# Antibody replacements against an ArsR family regulator

The target is a DNA-binding transcriptional regulator of the ArsR family, from the Terrabacteria group. Its site combines a hydrophobic helical patch, an acidic stretch running through a loop, and polar residues on nearby strands.

Target sequence: MHRHPLSFPPNPADLAHVSGLFQALADPTRLTLLLALQDGEHAVGELTGLLDQPQSTVSRHLGVLRHAGLVIPRRNGPRVQYRLADSHLVGLLTQAFSHAQHHRLGLPGHSAHNQNADTANTGEAS

Starting antibody Fv: VH: QVQLVQSGAEVKKPGASVKVSCKASGYTNIFYFMHWVRQAPGQGLEWMGYIFHGAGITKYNEKFRGKATMTSDTSASTAYMELSSLRSDDTAVYYCARIRGRGFIFAYWGQGTTVTVSS VL: DIVMTQSPSTLSASVGDRVTITCKASQDIYDSLAWYQQKPGKAPKLLISDATTLESGVPSRFSGSGSGTEFTLTISSLQPDDFATYFCQQKYDEPLTFGQGTKLEIK

Structure prediction before any mutation:
Amino acid sequence: MHRHPLSFPPNPADLAHVSGLFQALADPTRLTLLLALQDGEHAVGELTGLLDQPQSTVSRHLGVLRHAGLVIPRRNGPRVQYRLADSHLVGLLTQAFSHAQHHRLGLPGHSAHNQNADTANTGEAS
Amino acid sequence: QVQLVQSGAEVKKPGASVKVSCKASGYTNIFYFMHWVRQAPGQGLEWMGYIFHGAGITKYNEKFRGKATMTSDTSASTAYMELSSLRSDDTAVYYCARIRGRGFIFAYWGQGTTVTVSS
Amino acid sequence: DIVMTQSPSTLSASVGDRVTITCKASQDIYDSLAWYQQKPGKAPKLLISDATTLESGVPSRFSGSGSGTEFTLTISSLQPDDFATYFCQQKYDEPLTFGQGTKLEIK
């Protein structure tokens, strides 16, 4: 895997893509679906069972994620399975949820995060 | 590599409860499904349900609803299963198991915890 | 619940033999089936996923076939390490269910 250096100003197409990415991520249901997909491909029924929501609702959220390029469907007989489109999403989600956990638990140890230690009882940030 | 280490064997009397632990190690402290499977002596395997670790979302096989309670401690990377109101037919080996890749197919298994319920 | 029925319940064979274990589902489960090996006192070990996909590190003498309601695990040339109990498992619908097992014994 090769990294490309970030430039300033950013490529306009990349900026638009990243903006769309974060818009798709800004939903608790869609975040939960992405977390469930971190260890591999899952059928819609498995994801529906996890969320305790109607299949139509789960399918709609998966459609939003698919449109944003975050998940890829694969048909397996009558079932549709989804996987994460890119391994970089695992890293992004890990950092986001690690940050939220650190904030909730009031963990010190970072210059920026030391200011957050005083808010150990304030709940999660995202 | 993912490893699942379970708590040790338990001997209990009828009516008691037991709490089995399953600690995940390796590069695995992200949100994931932890399943529980039991195997009674001389019997096959029975799926008990799962907890989606980190989120605390659970799904039970209806056969075990009310008998089993699944919880997790995200900070310890540990899932728990508590069995209540133990009876002799709860005697079994209890496994935690974790998926990899292709849906609810279990690639990683704990070593098993033998629970013996006897008077 | 989807019932998974294995045959035979016990199979006696010699090193070098070709053996076949069958698993039947009570309804169409397409390719949503896994095979496991279990040795006494040990946890099950995944061999085959999605009916035919050999898991990494599993010897090539193991193969899976079938779809729909009938599935087969084949060991092309038995080795001493292969004497164990084998289970199939469906992942098509909850509750997840296993076959009752096939014990493969040395003849």

Nothing here is measured: all structures and effects on binding are computed. Numbering runs sequentially along each chain. Binder residues are marked heavy or light, and unmarked residues belong to the target. Each step starts from the working design, the best variant so far.

## Step 1: heavy Y50D and R102Q

Heavy Y50 in CDR-H2 hydrogen-bonds to the backbone of target L50, while heavy R102 in CDR-H3 lies near the similarly charged R74. Is this variant predicted to bind more strongly?

Result: No, far more weakly, with no reliable pose. Losing the tyrosine may outweigh any relief of charge repulsion, though neither replacement is tested alone.

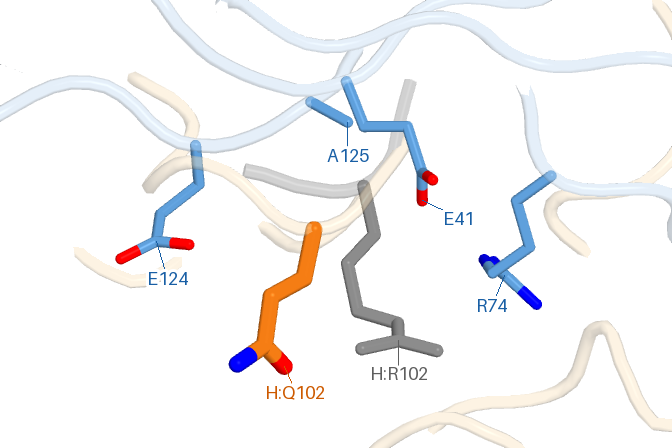
Heavy R102Q near target E41 and R74, with the old side chain gray, the new one orange and target residues blue. Each close-up shows one of several predicted models, with close polar atoms joined by dashes; only those that persist from model to model count as bonds in the text.

## Step 2: heavy F52Y and G101R

Heavy F52 in CDR-H2 rests against L35, A36 and L50. Heavy G101 in CDR-H3 forms backbone hydrogen bonds with D39 and E41. How does this pair look for binding?

Result: Poor; predicted binding deteriorates sharply, and the antibody's placement is uncertain. A hydroxyl on the hydrophobic patch or a bulky arginine by the loop could be responsible.

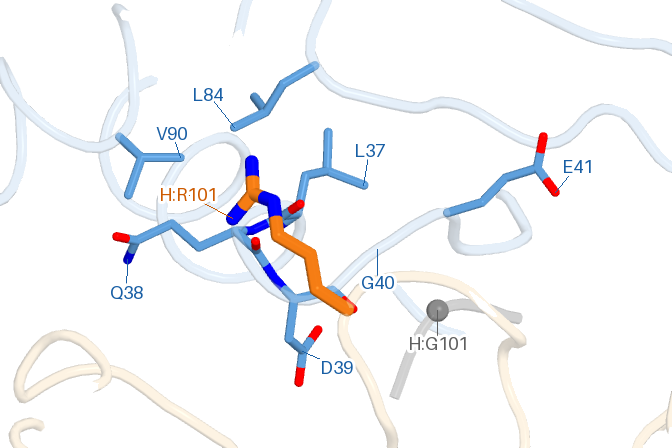
Heavy G101R, overlaid on the earlier pose, near target D39, G40 and E41.

## Step 3: heavy F33M

Heavy F33 in CDR-H1 contacts A36, H42 and L50. Does methionine loosen the antibody's hold?

Result: Yes, the predicted hold is greatly reduced, and no dependable pose emerges. A flexible chain probably cannot fill this space as the flat ring does.

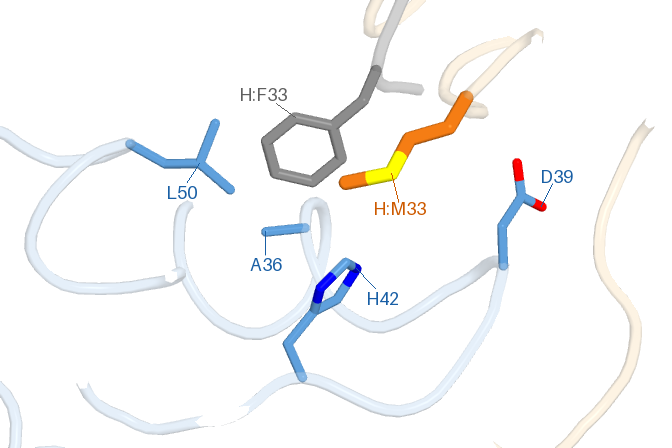
Heavy F33M among target A36, D39, H42 and L50.

## Step 4: heavy I30N and light D31Y

Heavy I30 in CDR-H1 has no consistent target contact, while light D31 in CDR-L1 hydrogen-bonds to N76. What is the net effect of replacing both?

Result: Essentially none is predicted, so the working design stays. Light Y31 only grazes N76, and the pose shifts. Heavy G101 loses its backbone bonds, while heavy Y32, F33 and R98 gain contacts with D39, perhaps compensating.

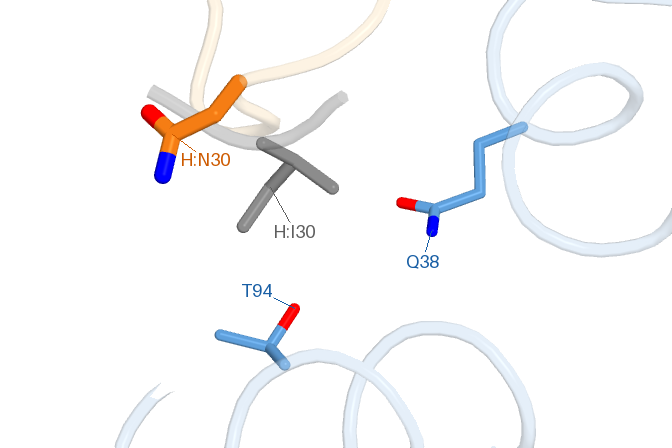
Heavy I30N with target Q38 and T94.

## Step 5: heavy A55L

Heavy A55 in CDR-H2 makes no lasting contact with the target. Is the leucine variant predicted to be a stronger binder?

Result: Yes, stronger, and it becomes the working design. Heavy L55 reaches L35, probably extending the hydrophobic interface where alanine falls short. Heavy Y32 and F33 also gain contacts with D39, and heavy Y50 settles against target L50.

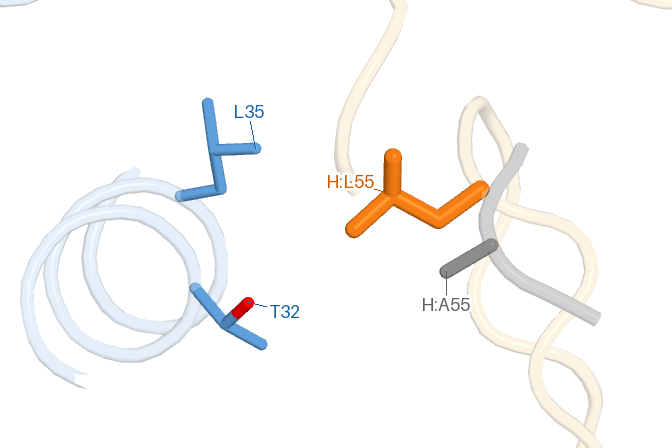
Heavy A55L beside target T32 and L35.

## Step 6: heavy F33L and I99S

Heavy F33 touches A36, H42 and L50, and its backbone bonds to D39. Heavy I99 in CDR-H3 leans on D39. How does binding look with these replacements?

Result: Poor; modelled binding falls steeply, leaving no trustworthy pose. Both side chains shrink, which may leave the interface underfilled.

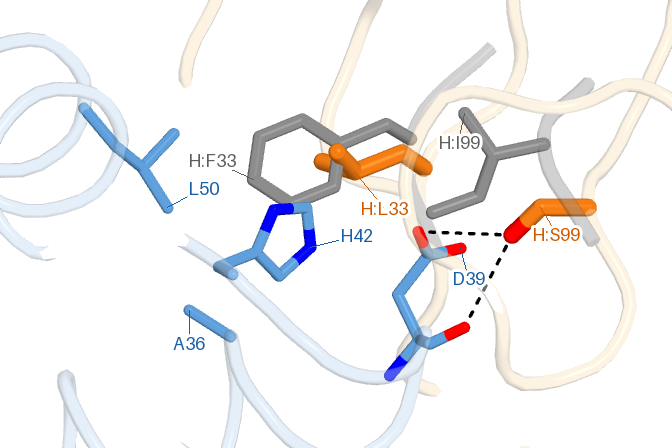
Heavy F33L and I99S with target A36, D39, H42 and L50.

## Step 7: heavy F31L

Heavy F31 in CDR-H1 lies against target L35 and F97. Does leucine reduce the hold?

Result: Yes, the predicted hold is much weaker, and the pose is unresolved. Leucine is also hydrophobic, so the ring's size and shape likely matter.

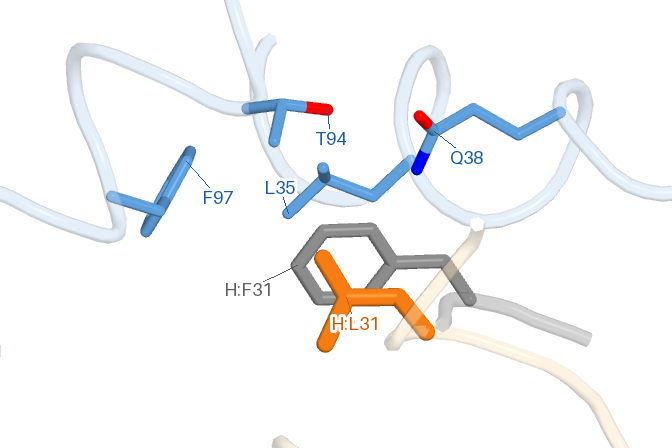
Heavy F31L near target L35, Q38 and F97.

## Step 8: heavy Y32R and K59S

Heavy Y32 in CDR-H1 rests on D39, and heavy K59 in CDR-H2 just brushes G49. What is the net effect on binding?

Result: A large predicted loss, without a reliable pose. Arginine's charge could complement D39 but may not replace the ring's packing; the serine could also contribute.

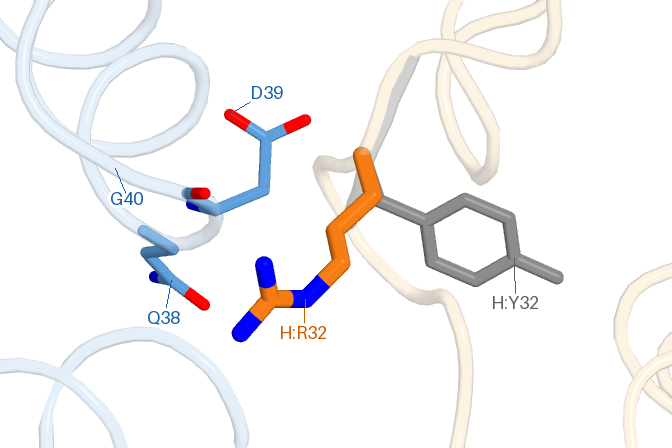
Heavy Y32R, overlaid on the earlier pose, with target Q38, D39 and G40.

## Step 9: heavy F33Y and R102L

Heavy F33 sits against A36, H42 and L50, and heavy R102 is near R74. Is this variant expected to bind more strongly than the working design?

Result: No, more weakly. Heavy Y33 keeps H42 and L50 but loses A36, and heavy L102 scarcely reaches E41. Heavy Y50 loses its packing on L50, while heavy K59 closes on G49. The hydroxyl may fit poorly, although the arginine's removal could matter too.

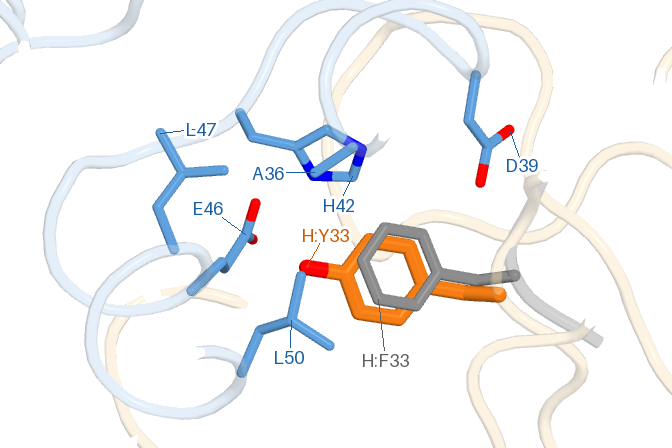
Heavy F33Y among target A36, D39, H42 and L50.

## Step 10: heavy F104W and light K91Y

Heavy F104 in CDR-H3 covers H42 and E46, with a backbone bond to E46. Light K91 in CDR-L3 grazes E46, R79 and Q81. How does this pair look for binding?

Result: Promising; predicted binding improves, and both replacements carry forward. Heavy W104 keeps the packing without the backbone bond, light Y91 brushes E46 and R79, and heavy R102 now rests on E41. A broader ring, less positive charge near R79, or both may help.

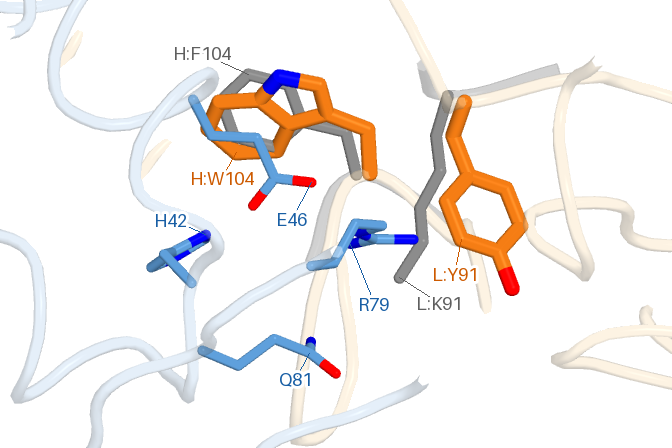
Heavy F104W and light K91Y with target H42, E46, R79 and Q81.

## Step 11: heavy F52L and light Y92W

Heavy F52 spans L35, A36 and L50, while light Y92 in CDR-L3 lies along R79. Do these replacements weaken the hold?

Result: Yes, the modelled hold weakens greatly. Heavy L52 no longer reaches L35. Light W92 adds packing on P78 and a backbone bond to R79, but light D31 and S32 lose their hydrogen bonds to N76 and R79, respectively. The losses plausibly outweigh the gains.

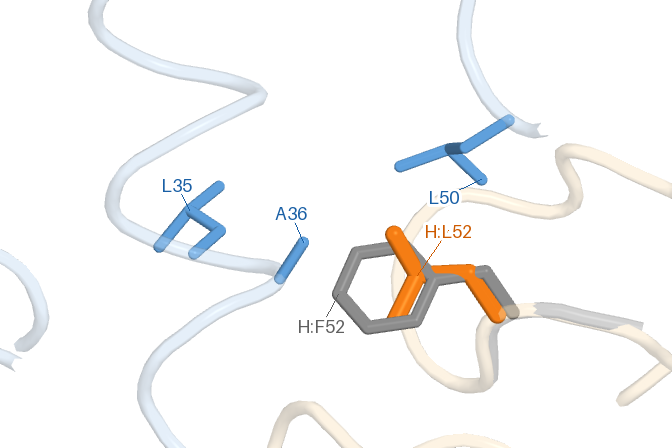
Heavy F52L beside target L35, A36 and L50.

## Step 12: heavy F33G

Heavy F33 now contacts A36, D39, H42 and L50. What is the net effect of glycine here?

Result: A large loss in predicted binding, with no settled pose. Removing the side chain probably leaves a cavity and loosens the loop.

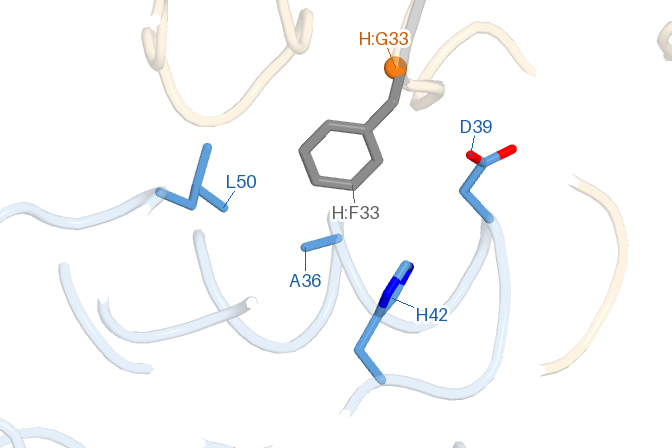
Heavy F33G, overlaid on the earlier pose, among target A36, D39, H42 and L50.

## Step 13: heavy Y32N and K59F

Heavy Y32 lies against D39, and heavy K59 only skims G49. Is this variant predicted to be stronger?

Result: No, far weaker, and its placement is uncertain. As in step 8, lost tyrosine packing is a plausible cause, but heavy K59 changes both times.

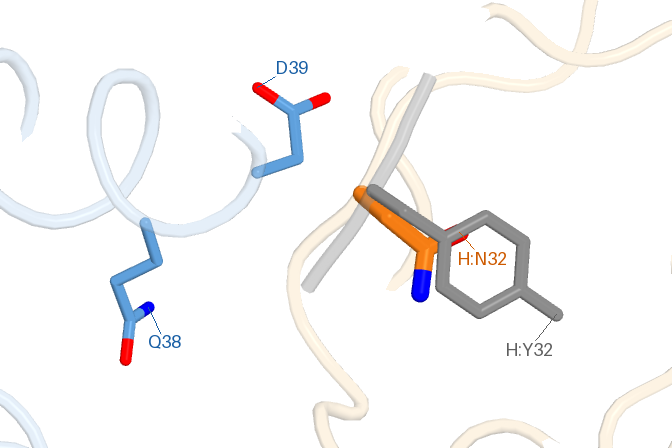
Heavy Y32N beside target Q38 and D39.

## Step 14: heavy F31M and R102N

Heavy F31 contacts L35, and heavy R102 rests on E41 near R74. How do these replacements look for binding?

Result: Poor; computed binding deteriorates greatly. Heavy M31 still touches L35, but heavy N102 hardly meets E41, and heavy Y50 and L55 lose their packing. Either replacement may disturb the fit beyond its own position.

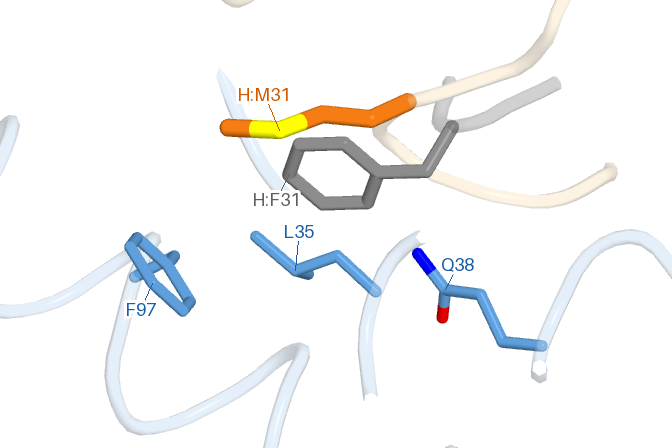
Heavy F31M near target L35, Q38 and F97.

## Step 15: heavy G101T and light D31N

Heavy G101 pairs backbone to backbone with E41, and light D31 hydrogen-bonds to N76. Does this pair reduce the hold?

Result: No, the predicted hold becomes firmer, and both join the working design. Both bonds persist, while heavy R98 loses its salt bridge to D39. The contacts do not explain the gain.

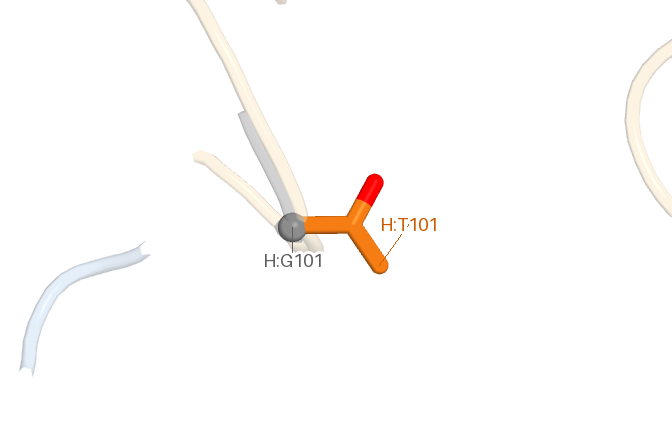
Heavy G101T, with no target residue close enough to be drawn.

## Step 16: heavy F31V

Heavy F31 now rests on L35 and Q38. What is the net effect of valine?

Result: A large predicted loss. Heavy V31 keeps L35 and bonds to Q38 through its backbone. Heavy R98 regains its salt bridge, but heavy Y32 and I99 lose their packing on D39. The ring may help seat the surrounding loops.

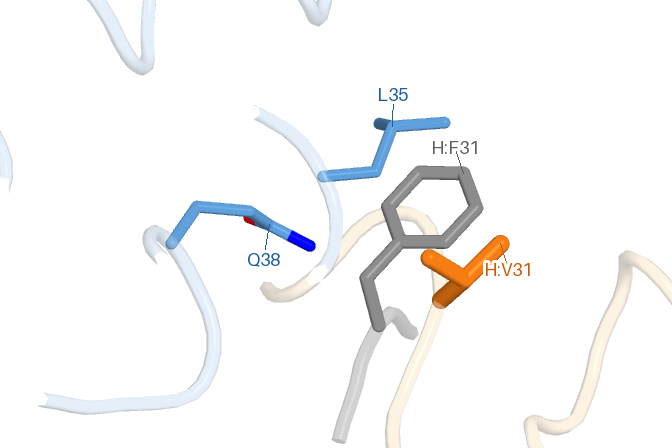
Heavy F31V beside target L35 and Q38.

## The resulting design

The best design carries heavy A55L, G101T and F104W with light D31N and K91Y. It is predicted to bind far better than the start, with a confidently modelled interface.

Final sequence: VH: QVQLVQSGAEVKKPGASVKVSCKASGYTNIFYFMHWVRQAPGQGLEWMGYIFHGLGITKYNEKFRGKATMTSDTSASTAYMELSSLRSDDTAVYYCARIRTRGWIFAYWGQGTTVTVSS VL: DIVMTQSPSTLSASVGDRVTITCKASQDIYNSLAWYQQKPGKAPKLLISDATTLESGVPSRFSGSGSGTEFTLTISSLQPDDFATYFCQQYYDEPLTFGQGTKLEIK

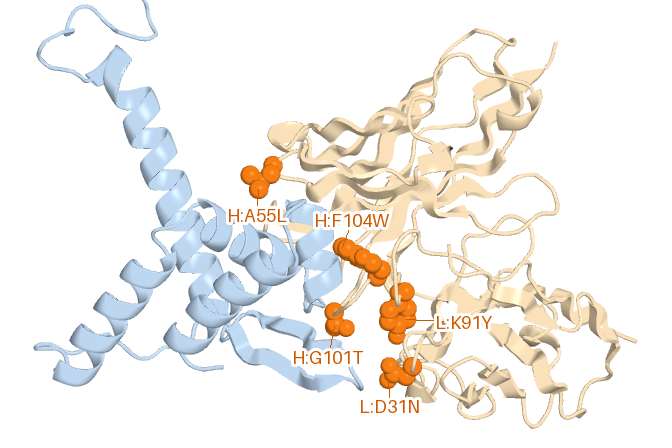
The final complex, with the target pale blue, the binder pale orange and side chains that differ from the start as orange spheres.

## What this target wants

The predictions favor broad hydrophobic coverage of target L35, A36 and L50: phenylalanine at heavy 31, 33 and 52, tyrosine at heavy 50 and leucine at heavy 55. Single replacements support the choices at heavy 31, 33 and 55; the others rest on pairs.

Along the acidic stretch, the favored design sets heavy Y32 and I99 against D39, bonds the backbones of heavy T101 and G103 to E41, and lays heavy W104 over H42 and E46. Light N31 supplies a polar partner for N76, while light S32, Y91 and Y92 engage R79.

Above all, the predictions argue against trading the heavy chain's interface rings for smaller or more flexible side chains, even hydrophobic ones. Adding a hydroxyl at heavy 33 or 52 also looks unfavorable, though each is tested only alongside another replacement.